# Editing an antibody Fv against the crAss001_48 related protein

The target was the crAss001_48 related protein from Limosilactobacillus: MSNKELLDKIMVEKADLDSKLGRLEKFIRSSKFYDLLLQHRHVLLEQYKAMGSYSVALLERIILVRQEMGVFGNEDNRPSEYVSNTEEK

The starting Fv, with heavy (HC) and light (LC) chains each numbered sequentially: VH: EVQLLESGGGLVQPGGSLRLSCAASGITFNEENSMYWVRQAPGKGLEWIGSIRFYGGVFTYYADSAKGRFTISRDNSKNTLYLQMNSLRAEDTAVYYCARGRVGTRFALDLWGQGTLVTVSS VL: DIQMTQSPSSLSASVGDRVTITCQASESVDSNYLAWYQQKPGKAPKLLIYRASSLQSGVPSRFSGSGSGTDFTLTISSLQPEDFATYYCQQNNIFLFNRSTFGGGTKVEIK

Computed backbone of the complex, before any changes:
């Protein structure tokens, strides 16, 4: 799978997750949330935290893939080696 | 380069309003960044006032001390964040900083402006 | 809301001393969202440590962070003249509806 193809797949996955995360946040912030039993409220808060952590991880993957594409372009999924800045400070 | 520059501070009477600006350069208001307002009263510690998050939409969050009186907004065309402060009180006297958190540091505030002083006094 | 309590509120130390500052949360904090800042008079704060133990770029290695759950520590292994400042911890988990909290600060002064 090319970096371009990987990036596109991760971006679709993140967009779907973020849509669900946004709807869940809106519900948790609403008064209707407090109509739920305590057990349900606790589990939904845990679900929200888990989905948030997942979204952050996907964003970091997007950043890493874009960085690799910027160094080598979009035709090859080569890991970048460390490239020191050759300019003075 | 990458920097944040606050402006709009000054002297205002209790009950008054003031709008602070935070001009960002080298930063895009996108999912990789969240932006924050943090204040510091003279001789006191740091207090988070509110933030704006760009995941799956734009979300704003406020400390209890600010809720209902302060509003965070932005203008992407000017790359500028705003803090609208209404119903100001003496206890709102502080230096107001804008700051940035990036996903790579899990939104630790790795870039701060110089701050702008707001004085609420008769 | 999560309260962050720093200890001590102030301390006096000599150059070369090992300095330890603690931050205690009123409930468990995800260490990924725990940070430490340095602030000198008249200046904006500066990030030192993120994710409880990761050193920010450009920060000297004498600074280190540790801890998890409710108890976190900032350590300066050998205090330097430029380290006399006020230090703050912060929890900032944006997925807890962004109820960010700073500790009250620890002022480190010359003995």

All structures were computer models, and the binding outcomes were predicted from them rather than measured.

## Round 1: HC Y55L

HC Y55L was strongly favored by the calculation over the starting design and became the reference. In CDR-H2, tyrosine had rested against target L59, whereas leucine met both V56 and L59. A compact aliphatic side chain probably suited this hydrophobic stretch of helix better than a ring.

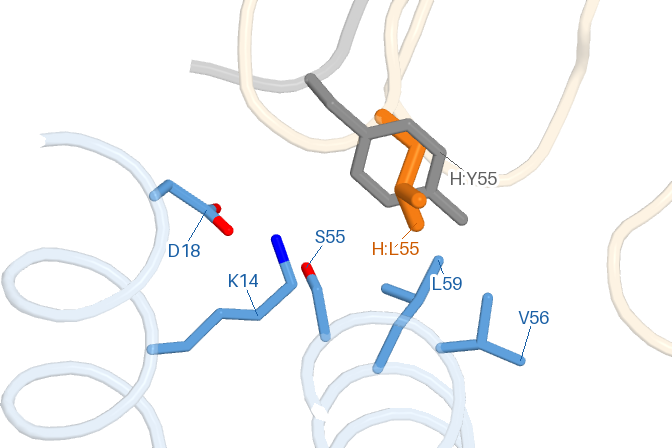
HC Y55L, with the old side chain gray, the new one orange and target residues, including V56 and L59, blue. The close-ups each come from a single predicted structure, whose polar contacts are dashed; the discussion ignores those that don't recur across predictions.

## Round 2: HC R53N/F59Q

HC R53N/F59Q was a far poorer predicted binder than the reference. HC R53 had formed a salt bridge with target E25 and a hydrogen bond to Y48, while HC F59 had covered target G22 and E25. Neither amide kept a lasting contact, and the binder shifted. Either loss could have been responsible.

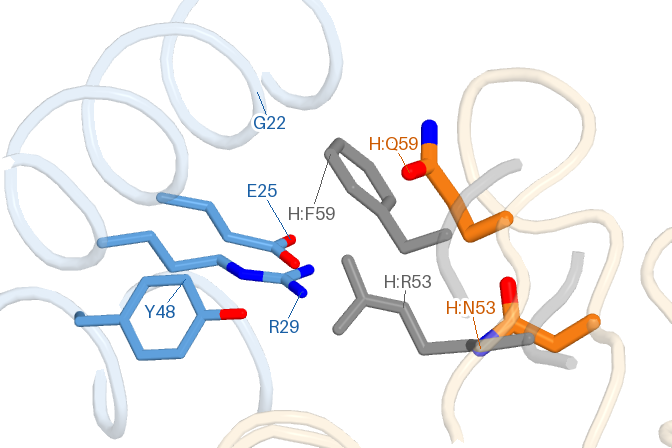
HC R53N/F59Q with target G22, E25, R29 and Y48.

## Round 3: HC E32D/V103F/G104Y

HC E32D/V103F/G104Y badly underperformed in silico. The original residues had lain along target L59, E60 and I63. Two added rings may have crowded CDR-H3, but the variant could not be placed reliably, leaving the cause unknown.

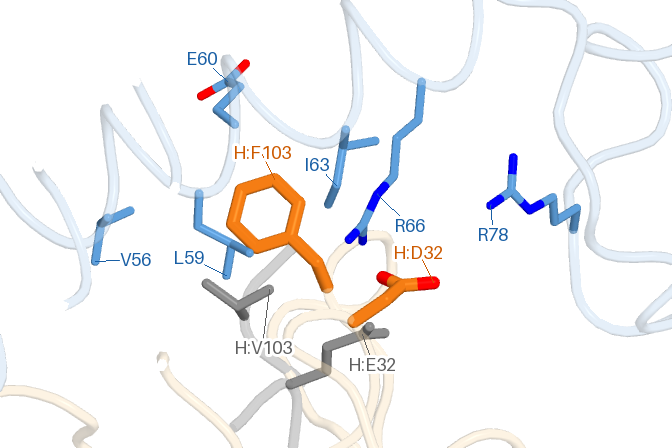
HC E32D/V103F with target L59, E60, I63 and R66.

## Round 4: HC E32A/G56S and LC L96G

HC E32A/G56S with LC L96G performed about as well in silico as the reference, which was kept. HC S56 gained hydrogen bonds to target D18 and S55, while HC A32 gave up most of the packing against target L59 and I63. LC position 96 only grazed target K49 either way. Gains and losses may have cancelled.

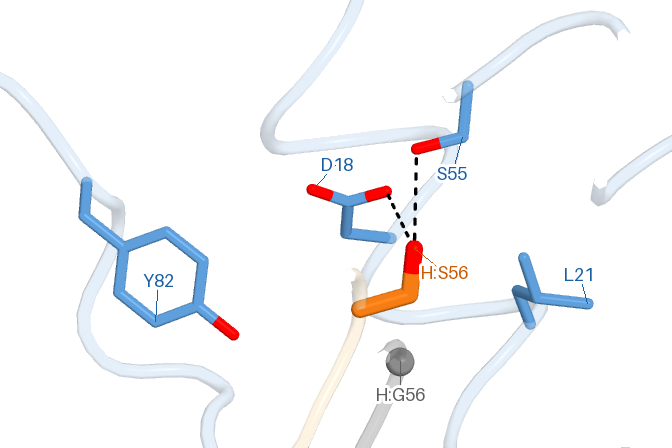
HC G56S with target D18, L21 and S55.

## Round 5: HC E31I

The calculation strongly disfavored HC E31I. Isoleucine preserved this CDR-H1 position's packing against target L59 but lost its salt bridge to K14. The binder also moved, separating HC L55 from target L59. The charge pair apparently outweighed any repulsion between the glutamate and nearby target D18.

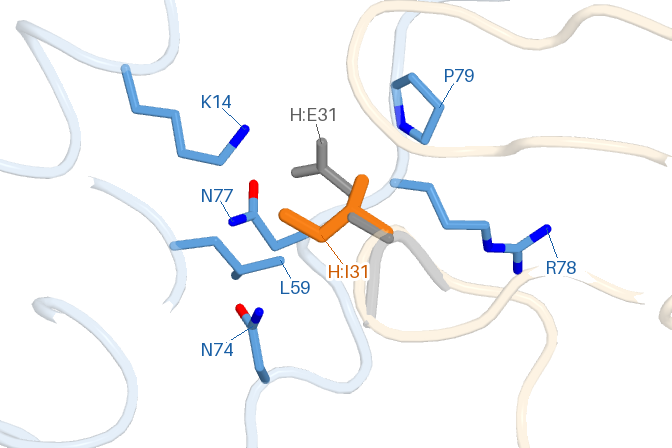
HC E31I near target K14, L59 and R78, with the old binder overlaid on the new pose.

## Round 6: HC E31Q/E32L

HC E31Q/E32L gave a poorer predicted binder. Glutamine, similar to glutamate in shape but uncharged, lost the salt bridge to target K14, and the leucine made no stable contact in place of those with L59 and I63. This again suggested a need for charge at HC position 31, although the edits were not separated.

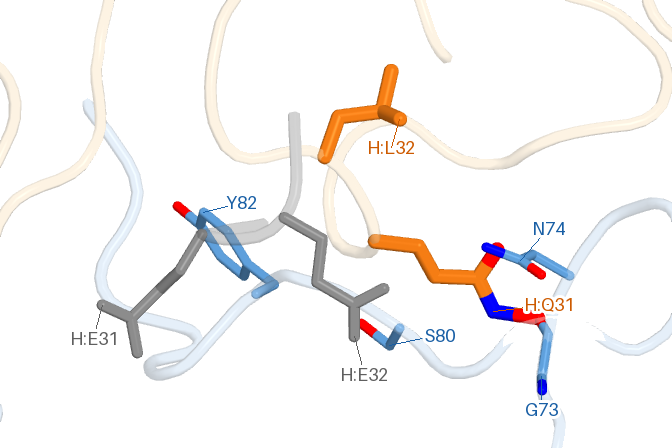
HC E31Q/E32L near target S80 and Y82, with the old binder overlaid on the new pose.

## Round 7: HC G56N/F59I and LC L96V

HC G56N/F59I with LC L96V was heavily disfavored by the calculation. The asparagine reached target L21 and the valine K49, but the isoleucine retained little of phenylalanine's hold on G22 and E25. HC L55 and T60 also lost contacts as the binder shifted, so a loosened CDR-H2 plausibly outweighed the gains.

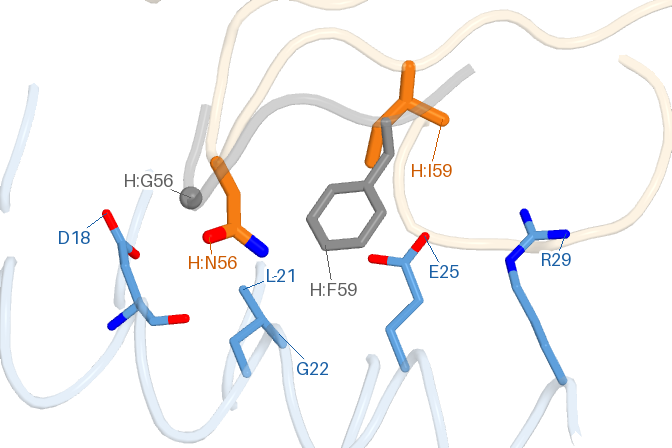
HC G56N/F59I with target L21, G22 and E25.

## Round 8: HC R106I

HC R106I underperformed the reference in silico. This CDR-H3 arginine had lain against target V56 and formed a salt bridge with E60. Isoleucine merely brushed both, presumably lacking the reach as well as the charge.

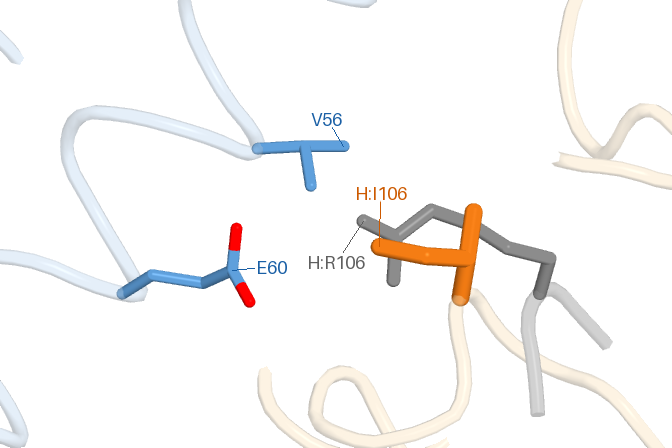
HC R106I with target V56 and E60.

## Round 9: HC G104Q and LC F95S

Combining HC G104Q with LC F95S produced a poorer predicted binder. The glutamine gained packing against target I63, but in CDR-L3 the serine met only target K49, where phenylalanine had spanned Y48, G52 and V56. Losing the ring seemed the likelier cause, though neither edit was tested alone.

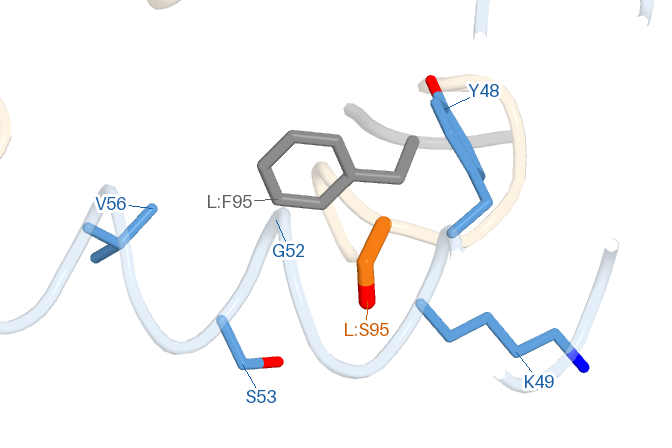
LC F95S with target Y48, K49, G52 and V56.

## Round 10: HC L55F

HC L55F was disfavored by the calculation. Phenylalanine kept leucine's contacts with target V56 and L59 and added S55, so the contacts did not explain the decline. Together with round 1, it suggested that aromatic rings fitted here less comfortably than leucine.

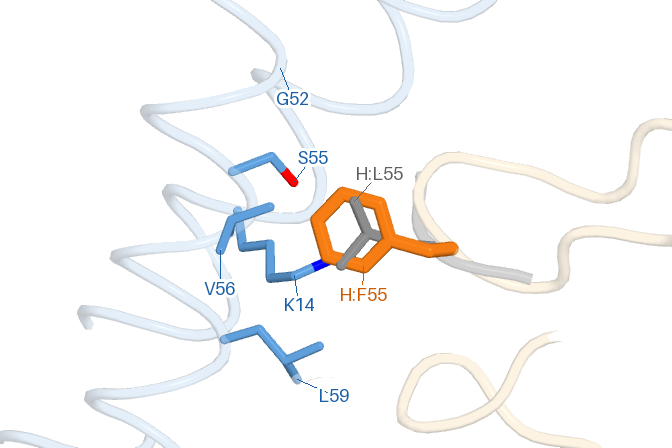
HC L55F with target S55, V56 and L59.

## Round 11: HC T28I/L55F/V103Y

HC T28I/L55F/V103Y underperformed by a wide margin in silico. The isoleucine found target Y82, and the tyrosine added packing against V56 and a hydrogen bond to E60. In the shifted complex, however, HC F55 only skimmed the target. That edit had been unfavorable alone and probably contributed here.

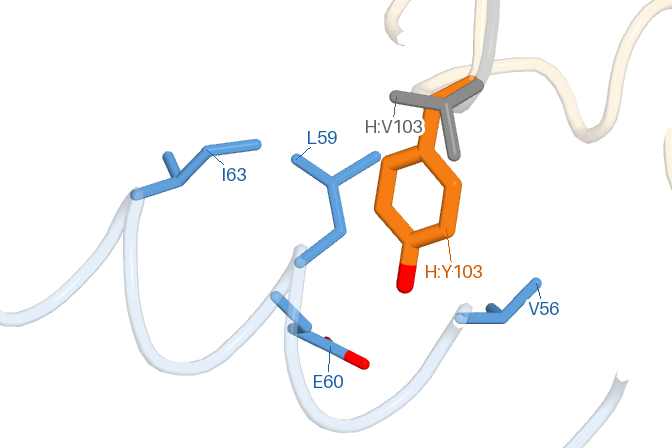
HC V103Y near target V56, L59 and E60, with the old binder overlaid on the new pose.

## Round 12: LC F95I

LC F95I made the Fv a poorer predicted binder. Isoleucine stayed against target Y48 and G52, added K49 and hydrogen-bonded through its backbone to Y48, but lost V56. A flat ring may have better covered the shallow surface that glycine leaves on a helix.

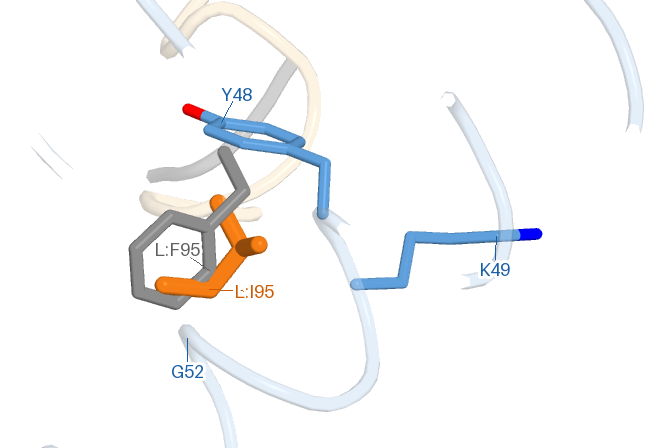
LC F95I near target Y48, K49 and G52, with the old binder overlaid on the new pose.

## Round 13: HC R106N

The calculation disfavored HC R106N. Asparagine lost the salt bridge to target E60 and scarcely reached V56. With polar and hydrophobic replacements both falling short, arginine's combination of length and charge appeared to matter.

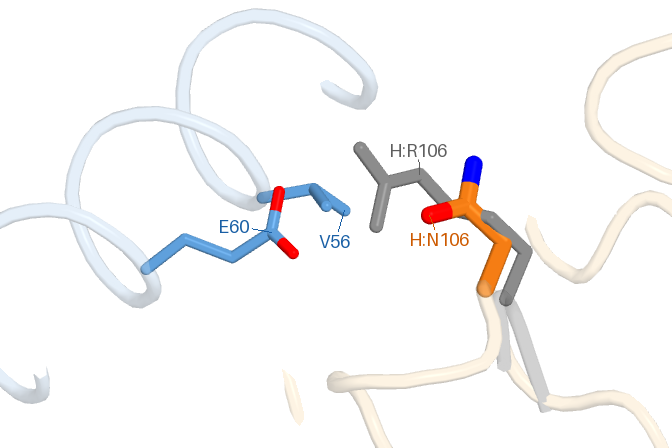
HC R106N with target V56 and E60.

## Round 14: HC L55P/T60I

HC L55P/T60I was a much poorer predicted binder. The leucine had contacted target V56 and L59, and the threonine's backbone had hydrogen-bonded to R29. Proline may have distorted CDR-H2, but no dependable model of the complex emerged to support this.

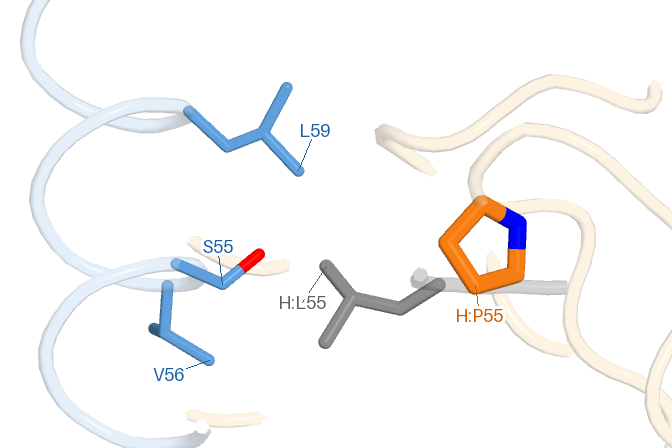
HC L55P with target S55, V56 and L59.

## Round 15: HC G56A/R102Y

HC G56A/R102Y outperformed the reference in silico and replaced it. Alanine nestled against target D18 and L21, where glycine had made only glancing contact with K14 and D18. Tyrosine lightly touched target I63, replacing an arginine with no regular partner. As the binder shifted, HC F59 gained target R29, while HC L55 left target V56 and L59. The added methyl may have filled a small gap, but its effect was not isolated.

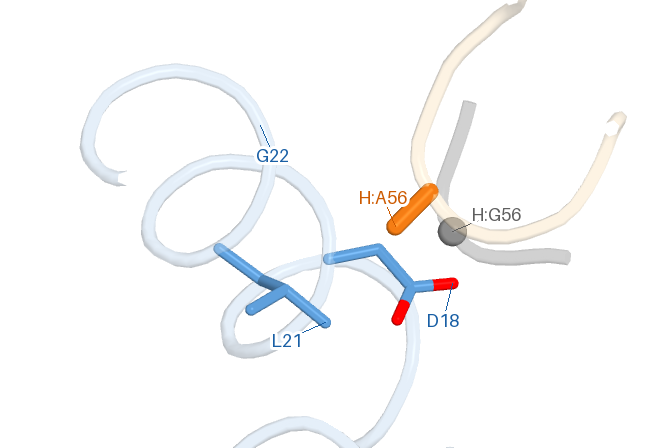
HC G56A with target D18, L21 and G22.

## Round 16: HC A56F and LC F95Q/F97W

HC A56F with LC F95Q/F97W was strongly disfavored by the calculation. The phenylalanine traded target D18 for G52 and S55. The glutamine hydrogen-bonded to the backbone of target K49, and the tryptophan reached R29, but both left Y48. HC R53 lost its hydrogen bond to that tyrosine too, making the release of target Y48 a plausible cause.

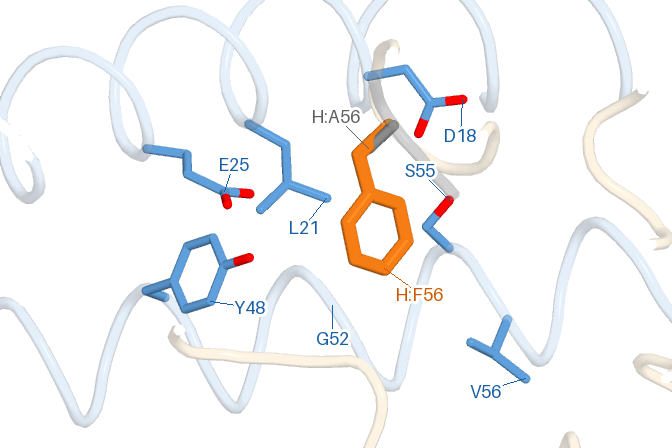
HC A56F with target D18, L21, G52 and S55.

## Round 17: HC V58P/G104M and LC F97I

HC V58P/G104M with LC F97I was a better predicted binder and became the reference. Methionine stretched across target E60, I63 and L64, where glycine had hardly reached E60. The isoleucine kept target I28 and Y48 but lost L45, and the proline only grazed V83 and E87. HC L55 also regained target V56. The methionine's hydrophobic packing offered a likely explanation, though the three edits were only tested together.

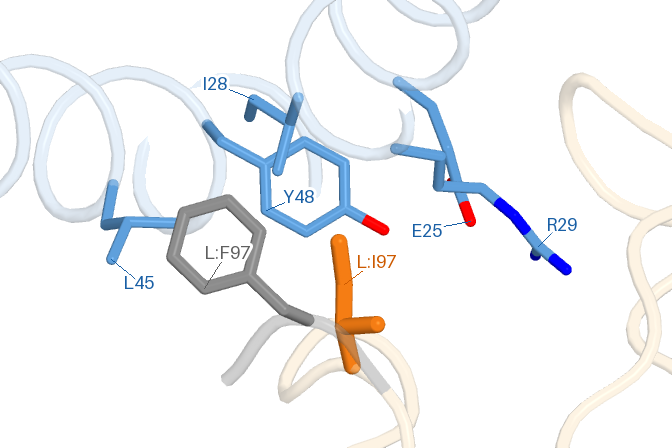
LC F97I with target I28, L45 and Y48.

## HC Y55L/G56A/V58P/R102Y/G104M and LC F97I

The best design carried the edits of rounds 1, 15 and 17. It was a far better predicted binder than the starting Fv, and its interface was modeled with confidence.

Its sequence was: VH: EVQLLESGGGLVQPGGSLRLSCAASGITFNEENSMYWVRQAPGKGLEWIGSIRFLAGPFTYYADSAKGRFTISRDNSKNTLYLQMNSLRAEDTAVYYCARGYVMTRFALDLWGQGTLVTVSS VL: DIQMTQSPSSLSASVGDRVTITCQASESVDSNYLAWYQQKPGKAPKLLIYRASSLQSGVPSRFSGSGSGTDFTLTISSLQPEDFATYYCQQNNIFLINRSTFGGGTKVEIK

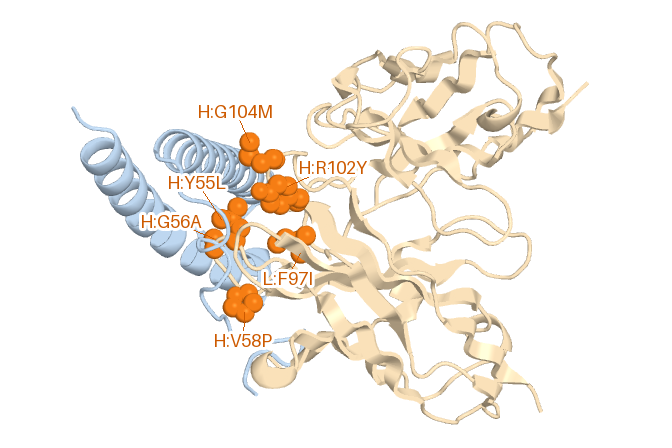
The final complex, with the target pale blue, the binder pale orange and the side chains changed from the start as orange spheres.

## What the target wanted from a binder

The predictions favored hydrophobic packing along the target's helices, supported by charge pairs: HC E31 with target K14 (and, in the final model, R78), HC R106 with target E60, and HC R53 with target E25. Single edits supported the first two, while HC R53 was only changed alongside HC F59.

For packing, the clearest preferences were leucine at HC 55, beside target V56, and phenylalanine at LC 95, over target Y48 and G52. Combined edits pointed more tentatively to a small alanine at HC 56 against target D18 and L21, a ring at HC 59 over target G22 and E25, a long nonpolar side chain at HC 104 reaching target I63 and L64, and a hydrophobic residue at LC 97 against target I28 and Y48.

The calculation disfavored removing the paired charges, placing rings at HC 55 and removing the ring at LC 95. Combinations containing aromatics at HC 56 or 103, or proline at HC 55, also fared badly. Extra contacts alone did not guarantee better predicted binding, especially when established ones were displaced.